An antibody Fv against a DUF86 domain-containing protein, step by step

The target is a DUF86 domain-containing protein from Geobacter sp. FeAm09; the sequence used may be one domain of it.

Target sequence: MECKEEIRRYFDELIALGELVLATKQSPDTPAIGDFVLEPRITYVWVTHVQNLLVKVFGAESAYYENFSYLIGRELTFMPMLRAQELLKSARDSFLPESSVQGYQT

Starting Fv, with each chain numbered sequentially from its first residue: VH: QVQLQQSGAELVKPGASVKLSCKASGYDFKVHFMQWVKQRPGQGLEWIGEILPYLVHINYNQKFKGKATLTVDTSSSTAYMQLSSLTSEDSAVYYCANSTSRTSYWGQGTTLTVSS VL: DVVMTQTPLSLPVSLGDQASISCRSSQSVLDNYGSNLLHWYLQKPGQSPKLLIYKGSHRASGVPDRFSGSGSGTDFTLKISRVEAEDLGVYFCSQILYIPDTFGGGTKLEIK

The predicted pose of the binder on its target:
Amino acid sequence: MECKEEIRRYFDELIALGELVLATKQSPDTPAIGDFVLEPRITYVWVTHVQNLLVKVFGAESAYYENFSYLIGRELTFMPMLRAQELLKSARDSFLPESSVQGYQT
Amino acid sequence: QVQLQQSGAELVKPGASVKLSCKASGYDFKVHFMQWVKQRPGQGLEWIGEILPYLVHINYNQKFKGKATLTVDTSSSTAYMQLSSLTSEDSAVYYCANSTSRTSYWGQGTTLTVSS
Amino acid sequence: DVVMTQTPLSLPVSLGDQASISCRSSQSVLDNYGSNLLHWYLQKPGQSPKLLIYKGSHRASGVPDRFSGSGSGTDFTLKISRVEAEDLGVYFCSQILYIPDTFGGGTKLEIK
């Protein structure tokens, strides 16, 4: 991940994987959980890679890394994962804004 | 109809290396783990490791680090396991498997015989 | 590594009998969300393992309802209400919560 293009590609790959993780949602065996659960192994792979990317790009003290870790550290269920995925999309847009009009588009 | 087609039986000498293959069909190969399992007669089943092709993410059983190397070729939907420095203890049937918390599909197995 | 202990090692039966197989893990395989990450497999002679039960109690697709799994945490049981000839083979439990995945030693179900 040496240049901006490689980093952008990694963001896009992890966002795509995140959609696949969300698609693994299933009813919990324990209804008191109050949320859908996800396939554990692929979810942990996604979380690990996203954390590494956010640290590499923004640093371990960044708002992106801290907020992501907060969302994941609460619960690894569907709703926190959905919010974490949206945070990742926001982080990608902040890192690699559109070319000639970057910073003005919302 | 998930199908895992493994390569044929191998007869090799001690000290050699061998590369076993597992061709997958009937599912999206890139986003599912492929596991490898060893079965010796009377020794039961031993999990070797798993690879997620999408990120080339690998988890090894520590017992098999240095012995097994897992790779994939996503263009051919094929997983590989290389076994190095073969000894008679490596003689076994080796399975590839696609397992999740709810499903598990296994190849037919490849018999490896290490004969001096 | 999580040690999976199966009993009995061999289970001779007559067709139509009920069969019961025990699996005990050295650590709880109950995840933080209330699922037991434990599978049961049947390996028939000359074949690869086939999934029977996932998450300790759920039947895999195409598995007859004479197979049932129960238990939680460290103690699990597979029951076959009426054994048929196609049920003969070696049964394995497996935990998939901790890496490496580990298997029980197997229970051979055979005709007496």

The structures here are computed, and so is every effect on binding, judged from how a structure prediction model scored the interface; nothing was measured.

The first step makes two VH replacements, F to Q at position 33 in CDR-H1 and S to I at position 101 in CDR-H3. The pair comes out behind in the prediction, so the starting design stays the reference. F33 lies against target residues R41, I42 and V45 on a helix, and Q33 touches them only marginally. S101 makes a backbone H-bond and a side-chain H-bond to target E39; I101 keeps the backbone one and adds packing on Q26, E39 and P40. A likely reason is that polar Q is a poor substitute for an aromatic ring beside I42 and V45, though the pair doesn't separate the two effects.

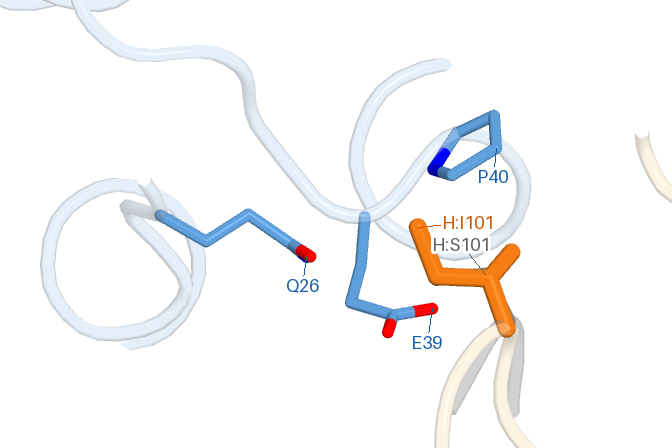
VH S101I with target residues Q26, E39 and P40; in this and the later close-ups the old side chain is gray, the new one orange and the target blue. The close-ups each come from a single predicted structure, whose polar contacts are dashed; some don't hold up in repeat predictions, and the text doesn't count them.

The next step turns to CDR-L1, with N to I at position 32 and S to Y at position 35 of VL. Together they underperform the reference in silico, and neither is kept. N32 has no steady contact with the target, and I32 only grazes Y44 and L76. S35 H-bonds to D29 in a target loop; Y35 H-bonds to that residue's backbone and packs on it. Nearby, VL K55 loses its H-bond to Q26 and VL I99 its packing on R41. Perhaps the bulkier side chains disturb these neighbors.

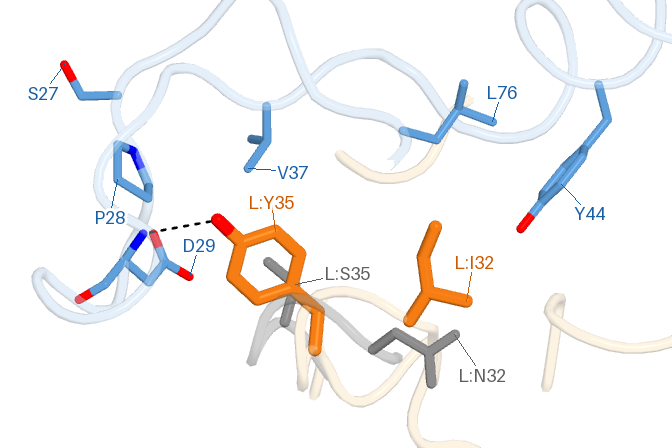
VL S35Y and N32I with target residues S27, P28, D29, V37, Y44 and L76.

Now VH L55 in CDR-H2 becomes Q, and VL Y33 in CDR-L1 becomes H. This step is predicted to be strongly deleterious, and the reference stands. L55 packs on L14, L17 and H49 of the target, while Y33 packs on I33, V37, L76 and T77 and H-bonds to the backbone of L76. With both replaced, the model finds no placement it trusts, so there are no new contacts to compare. Both replacements put more polar groups against largely hydrophobic surface, which may be why.

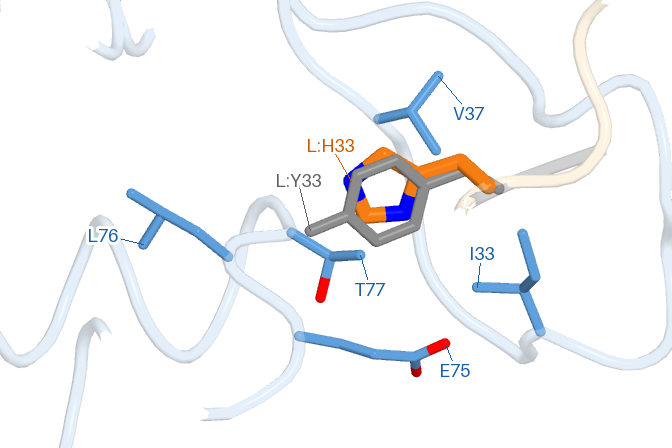
VL Y33H with target residues I33, V37, E75, L76 and T77.

The following step replaces L with G at position 52 of VH, in CDR-H2, and Y with R at position 33 of VL. It falls far behind in the prediction and is dropped. L52 packs on target V45, a contact that G, with no side chain to offer, can't supply. VL Y33 is again the residue set among I33, V37, L76 and T77, where a charged R looks out of place. The model can't place this variant reliably, and the shared result can't be divided between the two.

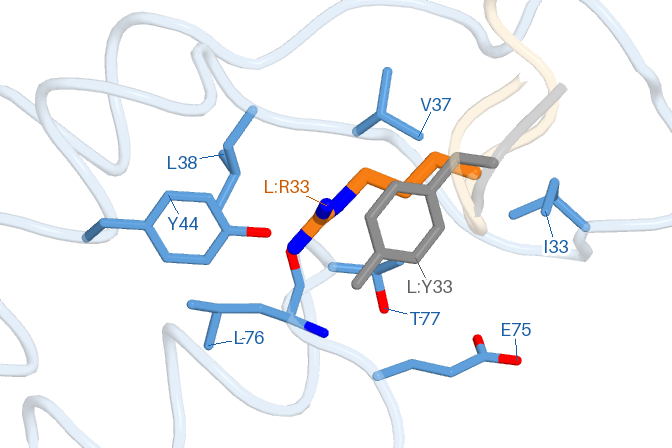
VL Y33R with target residues I33, V37, L38, Y44, E75, L76 and T77.

In the next step, VH S101 becomes G and VL I96, in CDR-L3, becomes W. The prediction is again much worse than for the reference, which doesn't change. S101 holds E39 through both its backbone and its side chain, and G has no side chain to make the second of those bonds. I96 gives a backbone H-bond to R41, and the far larger W may not fit in the same space. No dependable arrangement emerges, so this remains a guess.

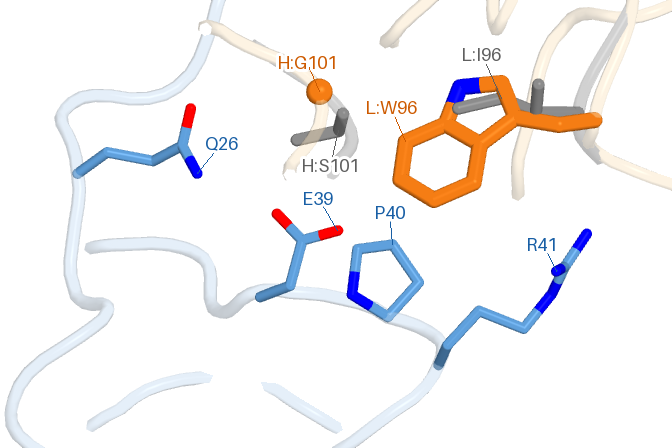
VH S101G and VL I96W, laid onto the earlier design's pose, with target residues Q26, E39, P40 and R41.

Two more CDR-L3 replacements follow in VL, Y to L at position 98 and I to M at position 99. They are predicted to be about neutral, and the reference is retained. Y98 brushes R41, and L98 has no steady contact at all. I99 packs on R41, and M99 meets it more loosely. One hydrophobic side chain has replaced another at position 99, which may be why so little changes.

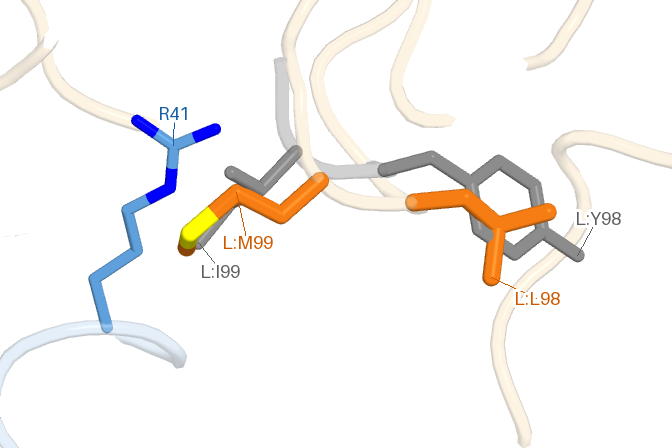
VL I99M and Y98L with target residue R41.

This step pairs Y to K at position 54 of VH, in CDR-H2, with S to H at position 101 of VH. It is predicted to be severely deleterious and goes no further. Y54 packs on E13 and L17 and H-bonds to the backbone of E13, while S101 makes its two H-bonds to E39. The variant has no trustworthy pose. K could in principle attract acidic E13, but its charge suits neighboring L17 poorly; H101 is also bulkier than S, and the pair leaves the blame unassigned.

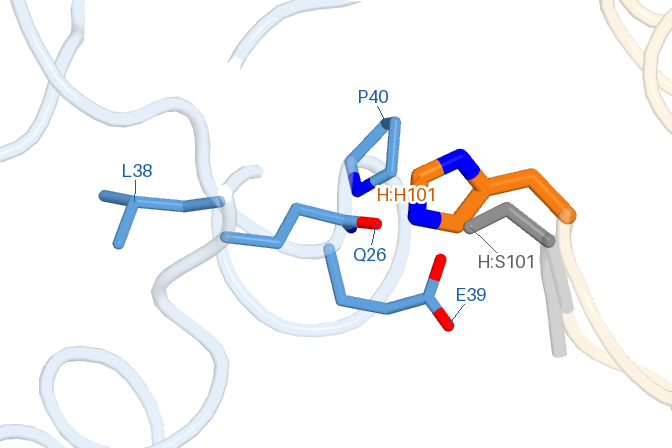
VH S101H with target residues Q26, L38, E39 and P40.

Back in VL, S35 becomes T and D101, in CDR-L3, becomes M. This step comes out far behind in the prediction, and the reference holds. S35 H-bonds to D29, and T still has a hydroxyl that could do so. D101 forms a salt bridge with R41, which uncharged M cannot. Losing that charge pair is a plausible cause, but without a confident pose, and with two replacements made together, it isn't proven.

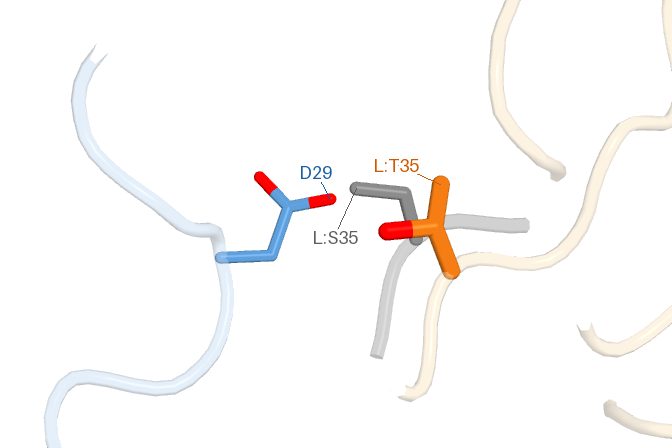
VL S35T with target residue D29.

The next step makes two VH replacements, F to L at position 33 and L to S at position 52. It underperforms the reference in silico and isn't carried forward. F33 packs on R41, I42 and V45, whereas L33 keeps only R41. S52 still packs on V45, as L52 does, and VL Y33 loses its packing on L76. The smaller side chains probably cover less of the hydrophobic surface around I42 and V45.

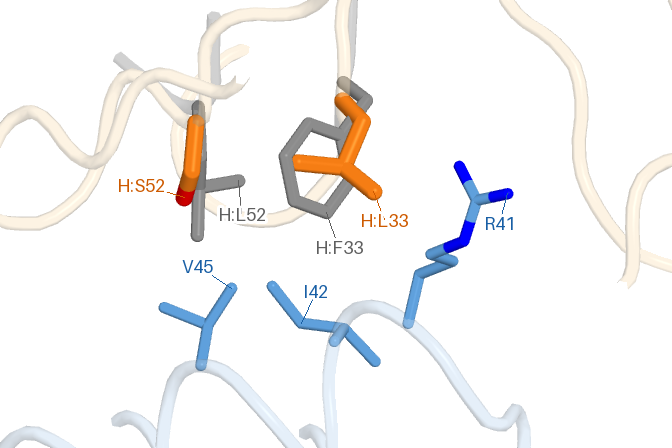
VH F33L and L52S with target residues R41, I42 and V45.

Here VH Y54 becomes F, and VL H58 in CDR-L2 becomes R. The prediction puts this pair behind, so the reference is unchanged. F54 still packs on L17 but loses both the packing on E13 and the H-bond to its backbone. R58 exchanges H58's H-bond to D29 for a salt bridge, VL K55 gains a salt bridge to D29 as well, and VH L52 adds packing on I42. With contacts both lost and gained, the model's lower ranking has no clear explanation.

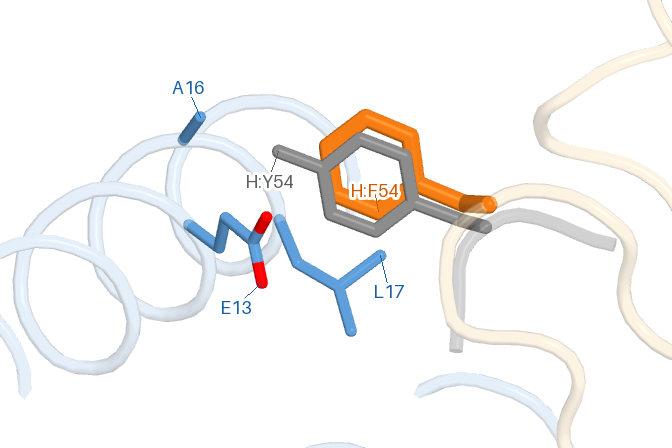
VH Y54F with target residues E13, A16 and L17.

The next step puts W in place of F at position 33 and F in place of L at position 52, both in VH. It outperforms the reference in silico, and both replacements are carried forward. W33 packs on R41 and V45, giving up I42, but F52 reaches I42 along with L17 and V45, where L52 packs on V45 alone. VH L55 also gains packing on V45. Larger aromatic side chains probably cover this hydrophobic patch more fully.

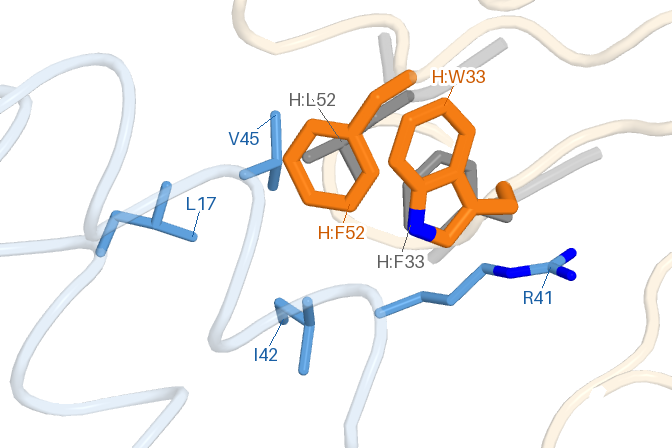
VH F33W and L52F with target residues L17, R41, I42 and V45.

On top of that design, VL L37 in CDR-L1 becomes F and VL I99 becomes L. The pair is predicted to be beneficial and forms the new reference. L37 only skims P40, while F37 packs on it; a flat aromatic ring often sits well against proline. L99 touches R41 more lightly than I99 does. VL K55 gains a salt bridge with D29, while VL Y33 gives up packing on L76 but keeps its H-bond to that residue's backbone.

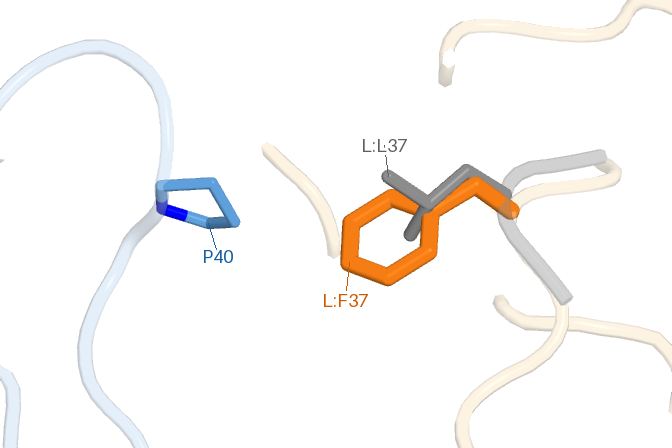
VL L37F with target residue P40.

From here, VH E50 in CDR-H2 becomes W, and VL L99 becomes E. The result is far worse in the prediction, and both are discarded. E50 forms a salt bridge with R41; W50 packs on R41 and V45 instead. E99 makes only slight contact with R41, much as L99 does. Around them, VH W33 and VH L55 lose their packing on V45, and VL I96 loses its backbone H-bond to R41. W50 may simply crowd its neighbors.

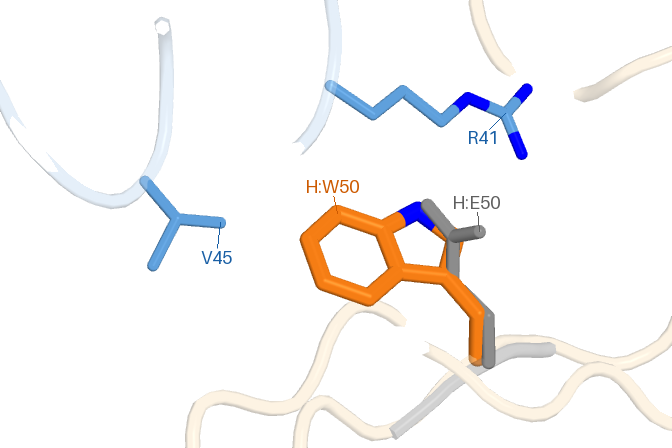
VH E50W with target residues R41 and V45.

Two CDR-L1 replacements in VL come next, Y to F at position 33 and S to N at position 35. They are predicted to be markedly deleterious, so the reference remains. F33 packs on I33, E75 and T77 and gains a backbone H-bond to T30, but it loses V37 and, having no hydroxyl, the H-bond to the backbone of L76. N35 has only a slight contact with D29 where S35 has an H-bond. The missing polar contacts may explain the drop.

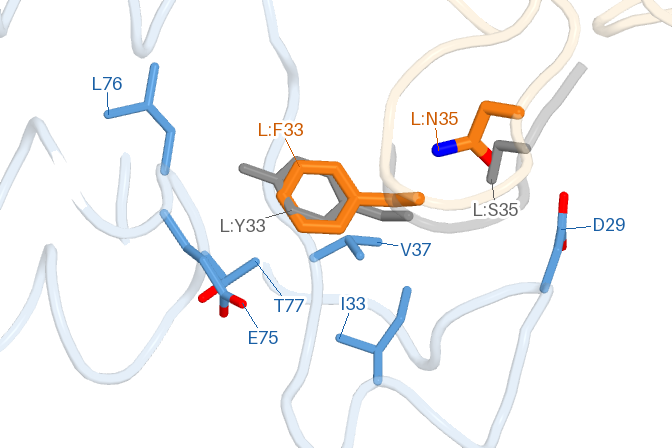
VL Y33F and S35N with target residues D29, I33, V37, E75, L76 and T77.

This step replaces E with D at position 50 and Y with L at position 54, both in VH. It comes out ahead in the prediction, and both replacements are kept. Their own contacts shrink: D50 barely reaches R41, and L54 only lightly meets E13 and L17, on which Y54 packs. The gains lie nearby, as VH V31 packs on L17, VH W33 H-bonds to the backbone of R41, and VH L55 reaches L14, though it leaves L17. VL K55 also loses its salt bridge with D29. Smaller side chains may give these neighbors room.

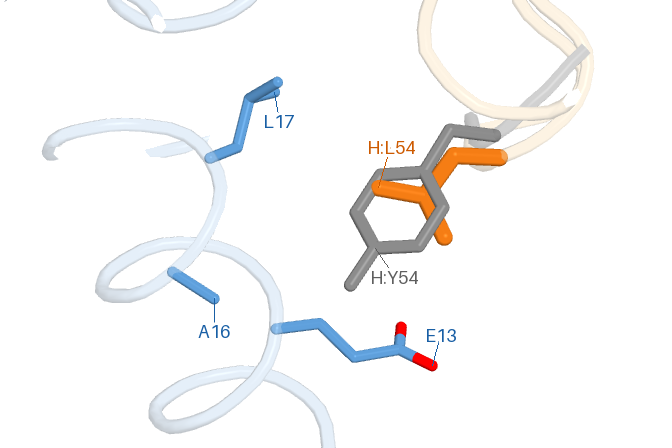
VH Y54L with target residues E13, A16 and L17.

That design is the overall best, and it is predicted to be far ahead of the starting one. It carries E50D, F33W, L52F and Y54L in VH, and L37F and I99L in VL.

Final design: VH: QVQLQQSGAELVKPGASVKLSCKASGYDFKVHWMQWVKQRPGQGLEWIGDIFPLLVHINYNQKFKGKATLTVDTSSSTAYMQLSSLTSEDSAVYYCANSTSRTSYWGQGTTLTVSS VL: DVVMTQTPLSLPVSLGDQASISCRSSQSVLDNYGSNFLHWYLQKPGQSPKLLIYKGSHRASGVPDRFSGSGSGTDFTLKISRVEAEDLGVYFCSQILYLPDTFGGGTKLEIK

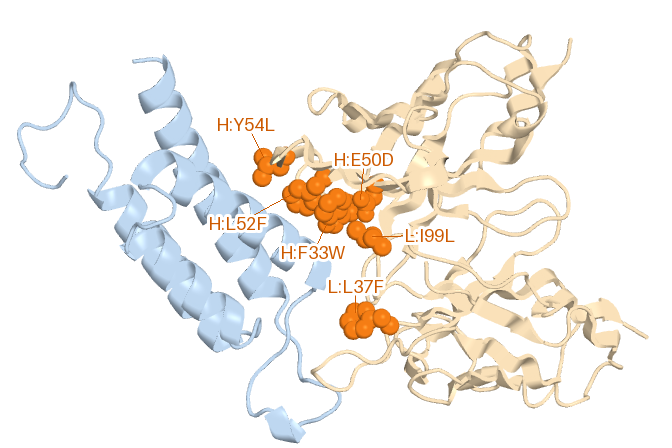
The whole final complex, with the target pale blue, the binder pale orange and the side chains that differ from the start shown as orange spheres.

What does this target want from a binder? The predictions favor large aromatic side chains at VH 33 and 52, over the helix surface around R41, I42 and V45, and they rank Q or L at 33 and G or S at 52 lower. VH L55 belongs to the same hydrophobic contact. In VL, Y33 looks hard to replace: H, R and F all come in steps that fall far behind, and Y combines a ring for I33 and V37 with an H-bond to the backbone of L76.

Small polar S appears to suit VH 101, facing E39, and VL 35, facing D29, since every replacement tried at either position sits in a losing pair. An aromatic at VL 37 seems to suit P40, and a hydrophobic residue at VL 99 looks safer than an acidic one. Near R41, the predictions favor keeping D at VL 101 and a small acidic residue at VH 50. At VH 54, L appears in a winning pair, while K and F appear in losing ones.

What to avoid, on this evidence, is charge or extra polarity in the hydrophobic patches, and bulk where a small side chain already fits. Because every step changed two residues at once, these are leanings for each position, not isolated effects.